Substitutions in a nanobody against Clostridial TsaE

The target is the tRNA threonylcarbamoyladenosine biosynthesis protein TsaE from Clostridia.

Target sequence: MGTRSGIRKKTTKSAAQTVREGMKLAGELQPGDIVLLSGDLGAGKTHFTKGILKGLGAAEDAVSPSFTIVNEHRTGRVPLIHMDVYRLGDIDELYELGFEEYLTGEAVVVIEWADKFPELAELPGRVFSVDIRRRDDIDPDRREIRTRRPDGREDNKC

Starting nanobody, numbered sequentially along the chain: EVQLVESGGGLVEAGGSLRLSCVASGLSSNIDILAWFRQVPGQEREFVSHIELDDGSTYYADSVKGRFTISRDNAKNAMYLQMNELKPDDTAVYYCAAKAFIGTDDNDPKKYLFWGQGTQVTVSS

Structure prediction before any mutation:
Amino acid sequence: MGTRSGIRKKTTKSAAQTVREGMKLAGELQPGDIVLLSGDLGAGKTHFTKGILKGLGAAEDAVSPSFTIVNEHRTGRVPLIHMDVYRLGDIDELYELGFEEYLTGEAVVVIEWADKFPELAELPGRVFSVDIRRRDDIDPDRREIRTRRPDGREDNKC
Amino acid sequence: EVQLVESGGGLVEAGGSLRLSCVASGLSSNIDILAWFRQVPGQEREFVSHIELDDGSTYYADSVKGRFTISRDNAKNAMYLQMNELKPDDTAVYYCAAKAFIGTDDNDPKKYLFWGQGTQVTVSS
């Protein structure tokens, strides 16, 4: 039994606001952190990643790595490895691409479509999970962002 | 280690009721969703119901809405499925499952990492 992290909930009403939420998260990130992004097509995962890159001070902008699988961004205060696992058939393919090499602790790893492989949430270290949901029933520009931060409590006897 | 242990299955006549229990232990602090699935031999596992641990929100498959109720008891680390007005079509092995907060499709069994061994429910006509 340890201290349980709460889930932070936030509503955005534009792509720019979703980018800004990514910028805010970047302020909490350290080398070696893993950010797992989920949400349907068009939910804003890549906009959120653009925010993270901007918050890290990177010179380049994020584009979805859906074709390339992995994009590396090394101009900010911490390298960011941006992955999209949508096209992968199983988690073994991710490891065949050299995934473990990105877990060396020097970079932040951001993975889009991460819920395809639930094992990713059990990776060691600091894992952030971010779910971005469309609310077209209310407003086509509305997004609900739910964030689970890693448990950081000092008095955890575990 | 993570363990999910189901109980409460059995044989019941159509129109009857059963209450299933799932006792969870060893779950990491990352687990946020508990669910019930069911499976008939030769078929894929079918979503029945899930409950979100942070606020208690519940969801049900259309085939069980109004008849089944999911609940939990935090003090006992237990989840329950109250099944009323049972039909022969409800005959299946019922599984308890758990997942971390990741993704939007909590009805997809492929999104669940931890599973119990199942308990048989048989509804006779």

All structures here are computational predictions, and the binding outcomes are computed from them rather than measured.

The first mutant carries D54L in CDR2 and ranks lower than the starting design. The nanobody's Asp54 lies against the target's Ile7 and forms a salt bridge with its Lys9. Leucine cannot pair with a lysine, which may explain the loss, but the mutant has no reliable modelled position in which to check. Asp54 stays.

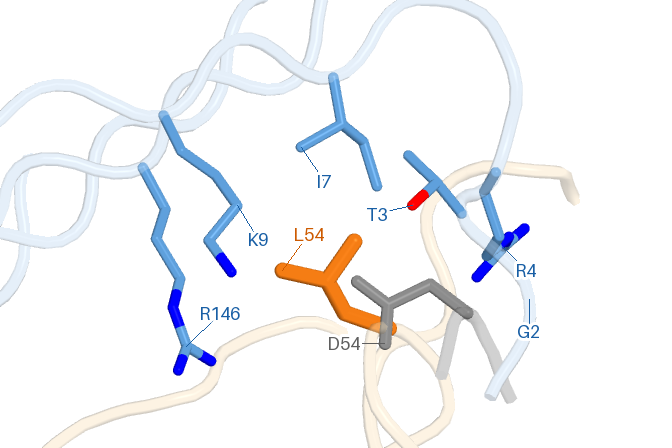
D54L beside target Ile7, Lys9 and Arg146, with the old side chain gray, the new one orange and target residues blue. Throughout, dashed lines are the polar contacts of just the one model drawn; the text goes by what most predictions agree on, which may be fewer bonds.

Making E52R and D54E together in CDR2 is predicted to stabilize the complex. Glu54 keeps the salt bridge to target Lys9. Arg52, however, gives up Glu52's salt bridge to target Arg146 and brings positive charge near both that residue and Arg133. Meanwhile, the nanobody's Asp32 switches partners from target Arg4 to Arg146. These contacts do not readily explain the gain, and neither substitution can take sole credit. Both are carried forward.

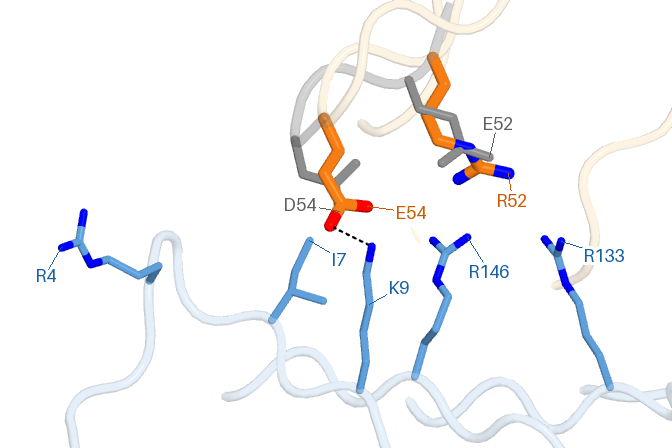
E52R and D54E with target Ile7, Lys9, Arg133 and Arg146.

With T104S in CDR3, predicted binding is improved over the best design so far. Thr104 only grazes target Asp115, Asp131 and Arg133, and serine sits just as lightly by Asp131, Arg133 and Arg146. Dropping a methyl group may let the loop settle more easily, although no new bond accounts for the result and the nanobody's Asp32 loses its bridge to Arg146. Ser104 is kept.

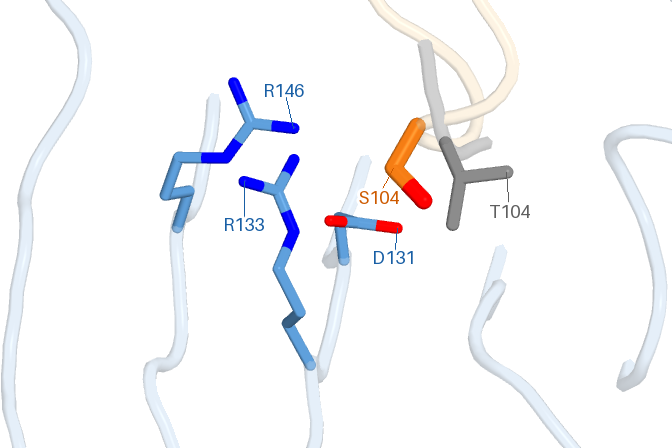
T104S with target Asp131, Arg133 and Arg146.

The CDR3 pair I102L and L113P comes out far behind in the prediction. Ile102 nestles against target Leu36, Ala114, Asp115 and Ala121, whereas the differently branched leucine misses Ala121. Position 113 trades contact with target Glu119 for Pro118, and the nanobody's Asn30 loses a backbone hydrogen bond to target Arg148. A poorer fit at 102 or a backbone constrained by proline could be responsible. Neither is adopted.

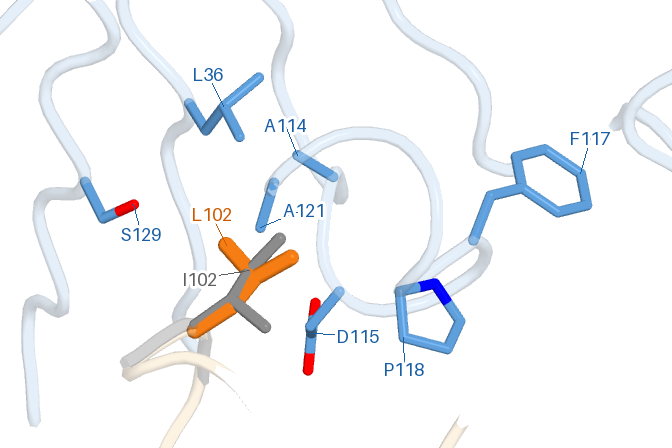
I102L among target Leu36, Ala114, Asp115 and Ala121.

Combining F101L with G103T, also in CDR3, is expected to hurt badly. The ring of Phe101 rests against target Ile7, Ser129, Arg146 and Arg148, and its backbone hydrogen-bonds to Ser129. Leucine merely brushes Ser129 and Arg148. Thr103 reaches target Asp115 but lacks the backbone bond that glycine makes to Ser38, which passes to the nanobody's Ile102. Losing a broad ring that can lie along arginine side chains is a plausible cause, though the glycine may matter too. Both original residues remain.

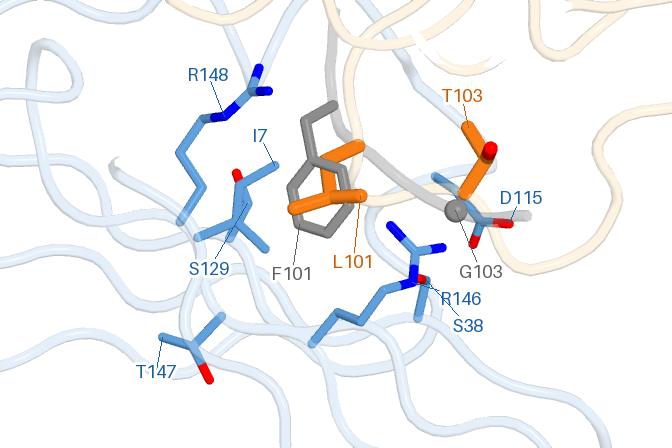
F101L and G103T with target Ser38, Asp115, Ser129, Arg146 and Arg148.

The single CDR3 substitution K111Q is predicted to destabilize the complex greatly. Lys111 lies along target Asp115, forming a salt bridge with its side chain and a hydrogen bond to its backbone. Glutamine still touches and hydrogen-bonds to Asp115, but it has no charge. Farther away, the nanobody's Asn30 and Phe101 lose backbone bonds, and new salt bridges to target Arg146 do not compensate. A neutral hydrogen bond appears to be a poor replacement for this ion pair, so lysine stays.

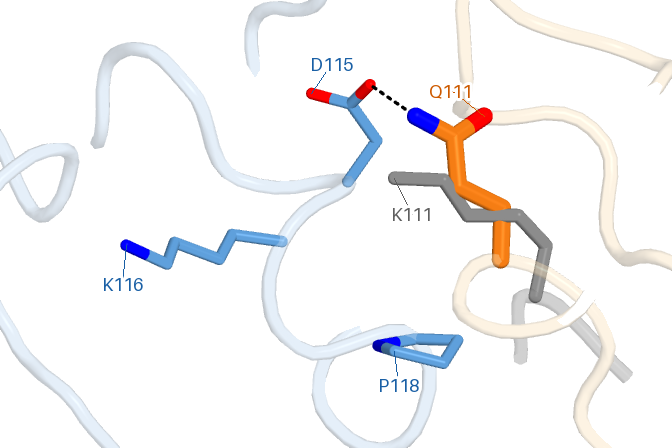
K111Q with target Asp115, Lys116 and Pro118.

A mutant with L53I in CDR2 and F101P in CDR3 ranks far lower, and the model cannot place it with confidence. Leu53 has only a glancing contact with target Arg4, while Phe101 is extensively engaged. Proline removes both the aromatic ring and the backbone NH, making it the likelier culprit, although the two effects are not separated. The pair is dropped.

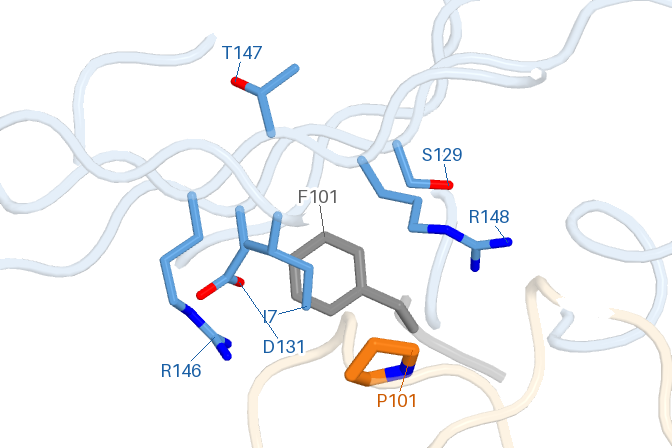
F101P, laid onto the earlier design's pose, with target Ile7, Ser129, Arg146 and Arg148.

For L113S in CDR3, predicted binding is sharply reduced. Leu113 leans against target Glu119, and the serine mutant has no dependable docked arrangement. A small polar side chain may fail to cover this part of the target's helical surface, or may support CDR3 less well. Leucine is retained.

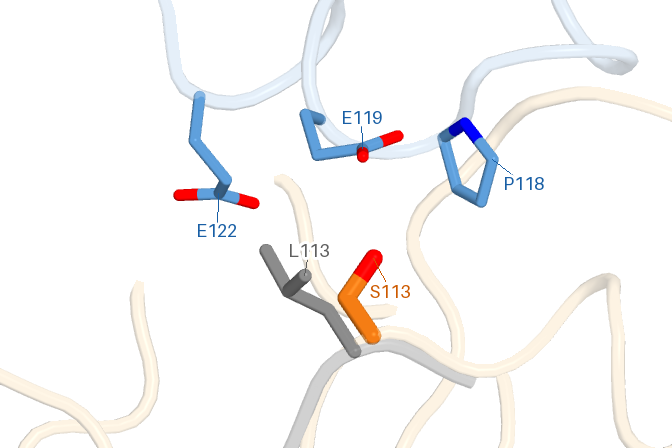
L113S with target Pro118, Glu119 and Glu122.

Shortening a CDR3 side chain with I102V leaves the mutant behind in the prediction. The nanobody shifts on the target, so that Val102 meets Ile7, Arg146 and Arg148, where Phe101 used to sit. Phe101 moves into isoleucine's former place by target Leu36, Ala114 and Asp115 and loses its bond to Ser129. This suggests that isoleucine's size helps hold the loop in register, and Ile102 stays.

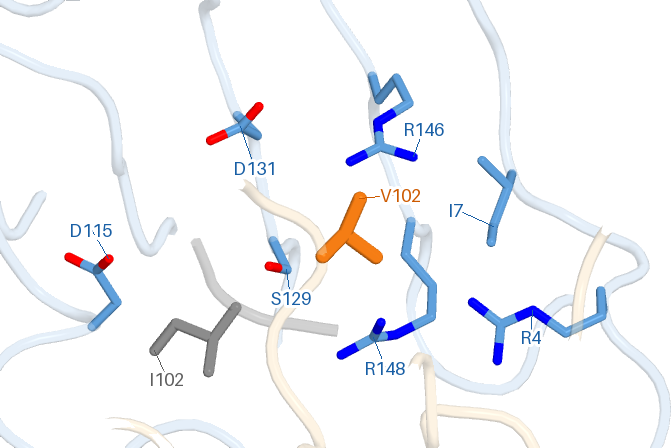
I102V with target Ile7, Asp115, Arg146 and Arg148.

F101H together with S104Y, both in CDR3, is expected to hurt. Histidine preserves much of phenylalanine's packing and its backbone bond to target Ser129, and adds a hydrogen bond to Arg146. Tyr104 spreads over target Asp131, Ile132, Arg133 and Arg146. However, the nanobody's Gly103 moves its backbone bond from target Ser38 to Asp131, and Asn30 loses its bond to Arg148. The added contacts may come at the price of a displaced loop or a more polar ring at 101. Neither substitution is kept.

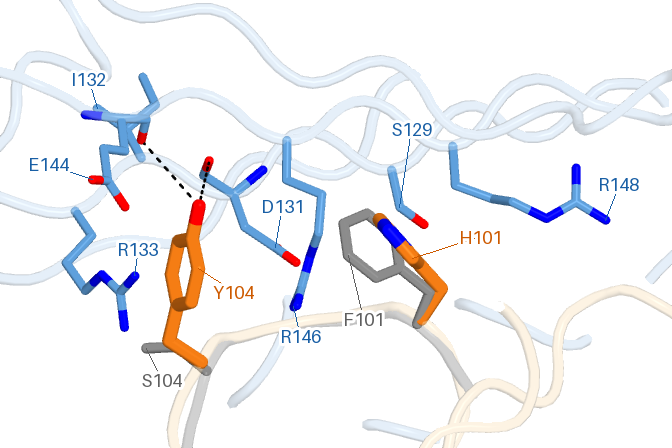
F101H and S104Y with target Ser129, Asp131, Ile132, Arg133 and Arg146.

Reversing a CDR2 charge with R52D ranks lower than the best design so far. An acid might seem a better neighbor for target Arg146 than Arg52 is, yet the short aspartate hardly reaches it and forms no salt bridge. In CDR1, Ser28 loses its hydrogen bond to target Glu122 and Asn30 its bond to Arg148, while Ser29 gains one to Asp151. Simple charge matching does not explain this position, and Arg52 remains.

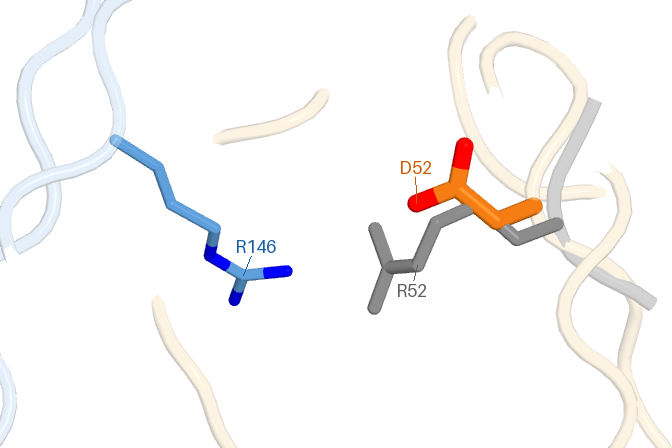
R52D beside target Arg146.

Introducing S29P in CDR1 and A100P in CDR3 is predicted to stabilize the complex. Pro29 preserves serine's backbone hydrogen bond to target Arg148. Pro100 sits snugly against target Ala121, where alanine only skims Ala121 and Glu122. The gain comes even though the nanobody's Asn30 loses its bond to Arg148 and Ile102 its contact with target Leu36. The prolines may stiffen the loops in a suitable shape, and the added packing may help, but their separate shares are unknown. Both are carried forward.

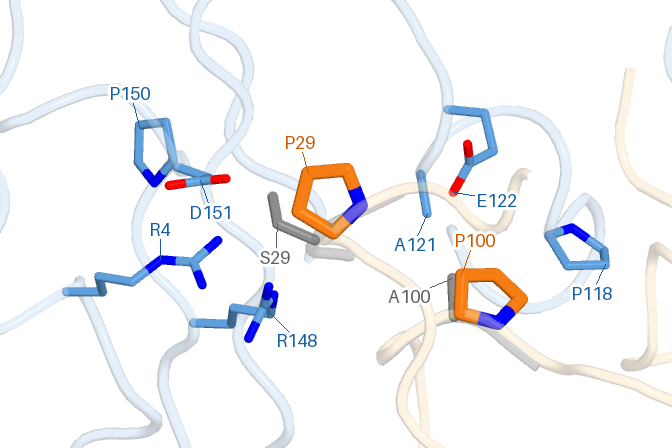
S29P and A100P with target Ala121, Glu122 and Arg148.

On this new background, the CDR3 pair D106T and K111Q comes out behind in the prediction. Position 106 has no lasting contact with the target as either residue. Gln111 hydrogen-bonds to target Asp115 without lysine's salt bridge, and the nanobody's Gly103 loses the backbone bond it now makes to target Arg146. The missing charge is the likeliest cause, and the pair is set aside.

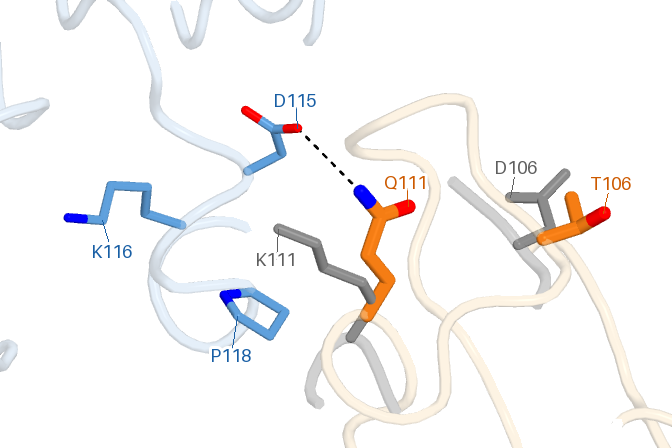
The D106T and K111Q mutant near target Asp115, Lys116 and Pro118.

When N107T accompanies K111Q in CDR3, predicted binding is greatly reduced. Neither Asn107 nor Thr107 engages the target steadily. The salt bridge to target Asp115 again disappears, as do the contacts of the nanobody's Phe101 backbone with Ser129, Ile102 with Pro118 and Gly103 with Arg146. Losing the lysine seems to unsettle other parts of the loop. The best design so far is unchanged.

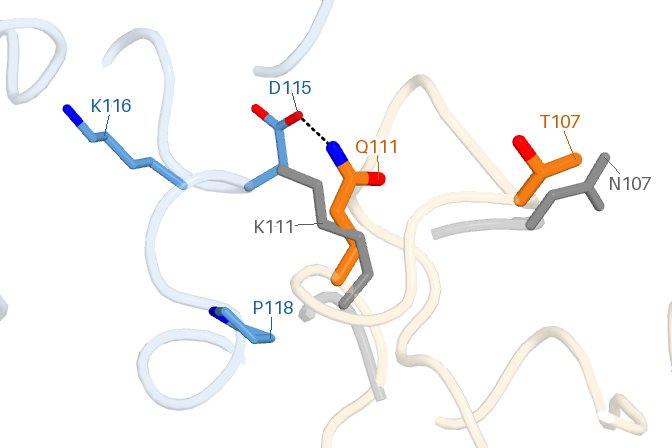
The N107T and K111Q mutant near target Asp115, Lys116 and Pro118.

The mutant combining S28T in CDR1 with F101H in CDR3 ranks much lower. Thr28 keeps serine's hydrogen bond to target Glu122 and adds some packing against it. His101 holds on to target Ile7, Arg146, Arg148 and the bond to Ser129, but no longer packs against that serine. The nanobody's Gly103 also loses its bond to Arg146, and Leu113 parts from target Pro118. Both histidine mutants fare worse, hinting that the site prefers a larger, less polar ring, though each has another substitution. Ser28 and Phe101 stay.

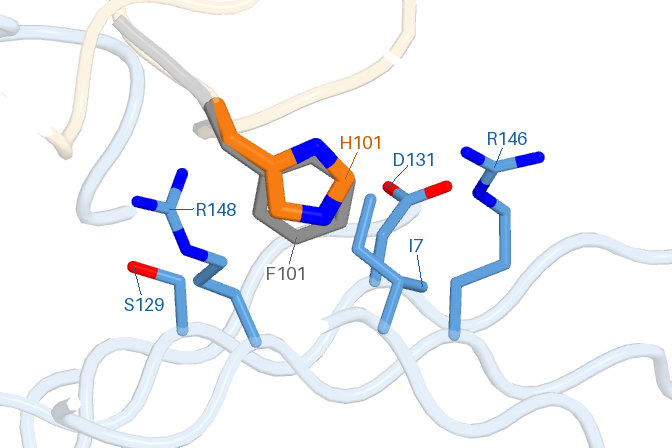
F101H with target Ile7, Ser129, Arg146 and Arg148.

K111Q alone, now in the design containing Pro29 and Pro100, is predicted to destabilize the complex severely. Glutamine again offers target Asp115 a hydrogen bond but no salt bridge, and Phe101, Ile102 and Gly103 in the nanobody lose the same contacts as in the mutant with N107T. The lysine substitution is thus enough for a large loss. The milder drop with D106T hints at some compensation, which the contacts at 106 do not explain. Lys111 is retained.

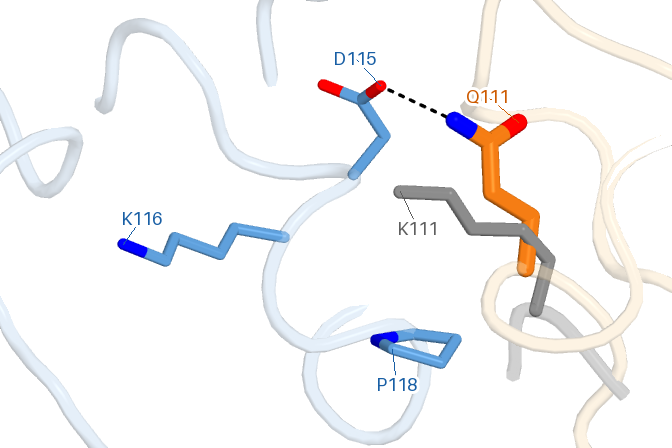
K111Q beside target Asp115, Lys116 and Pro118.

The best design overall carries S29P, E52R, D54E, A100P and T104S. It ranks far higher than the starting nanobody, and its predicted interface is moderately confident.

Final sequence: EVQLVESGGGLVEAGGSLRLSCVASGLSPNIDILAWFRQVPGQEREFVSHIRLEDGSTYYADSVKGRFTISRDNAKNAMYLQMNELKPDDTAVYYCAAKPFIGSDDNDPKKYLFWGQGTQVTVSS

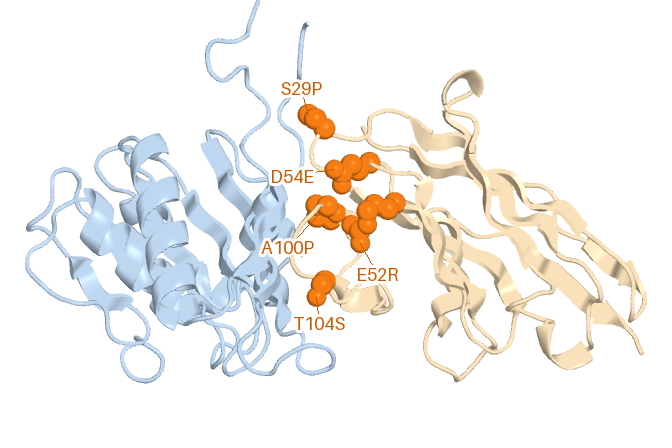
The whole final complex, with the target pale blue, the nanobody pale orange and the side chains that differ from the start as orange spheres.

The predictions favor a nanobody that grips this target mainly through CDR3. They favor phenylalanine at 101 against target Ile7, Ser129, Arg146 and Arg148, and isoleucine at 102 against Ala114, Asp115, Pro118 and Ala121. Position 111 calls for a positive charge, here lysine, to pair with target Asp115, and position 113 for leucine's bulk beside Pro118 and Glu119. Small residues, glycine and serine, suit 103 and 104.

Around this core, the models favor prolines at 29 and 100 as a pair, and Arg52 with Glu54 as another, while the nanobody's Ser28 and Asn30 hydrogen-bond to target Glu122 and the backbone of Ala121. The clearest things to avoid are a neutral glutamine at 111 and serine at 113, followed by valine at 102, leucine at 54 and aspartate at 52. Every mutant that replaces Phe101 also ranks lower, although none replaces it alone.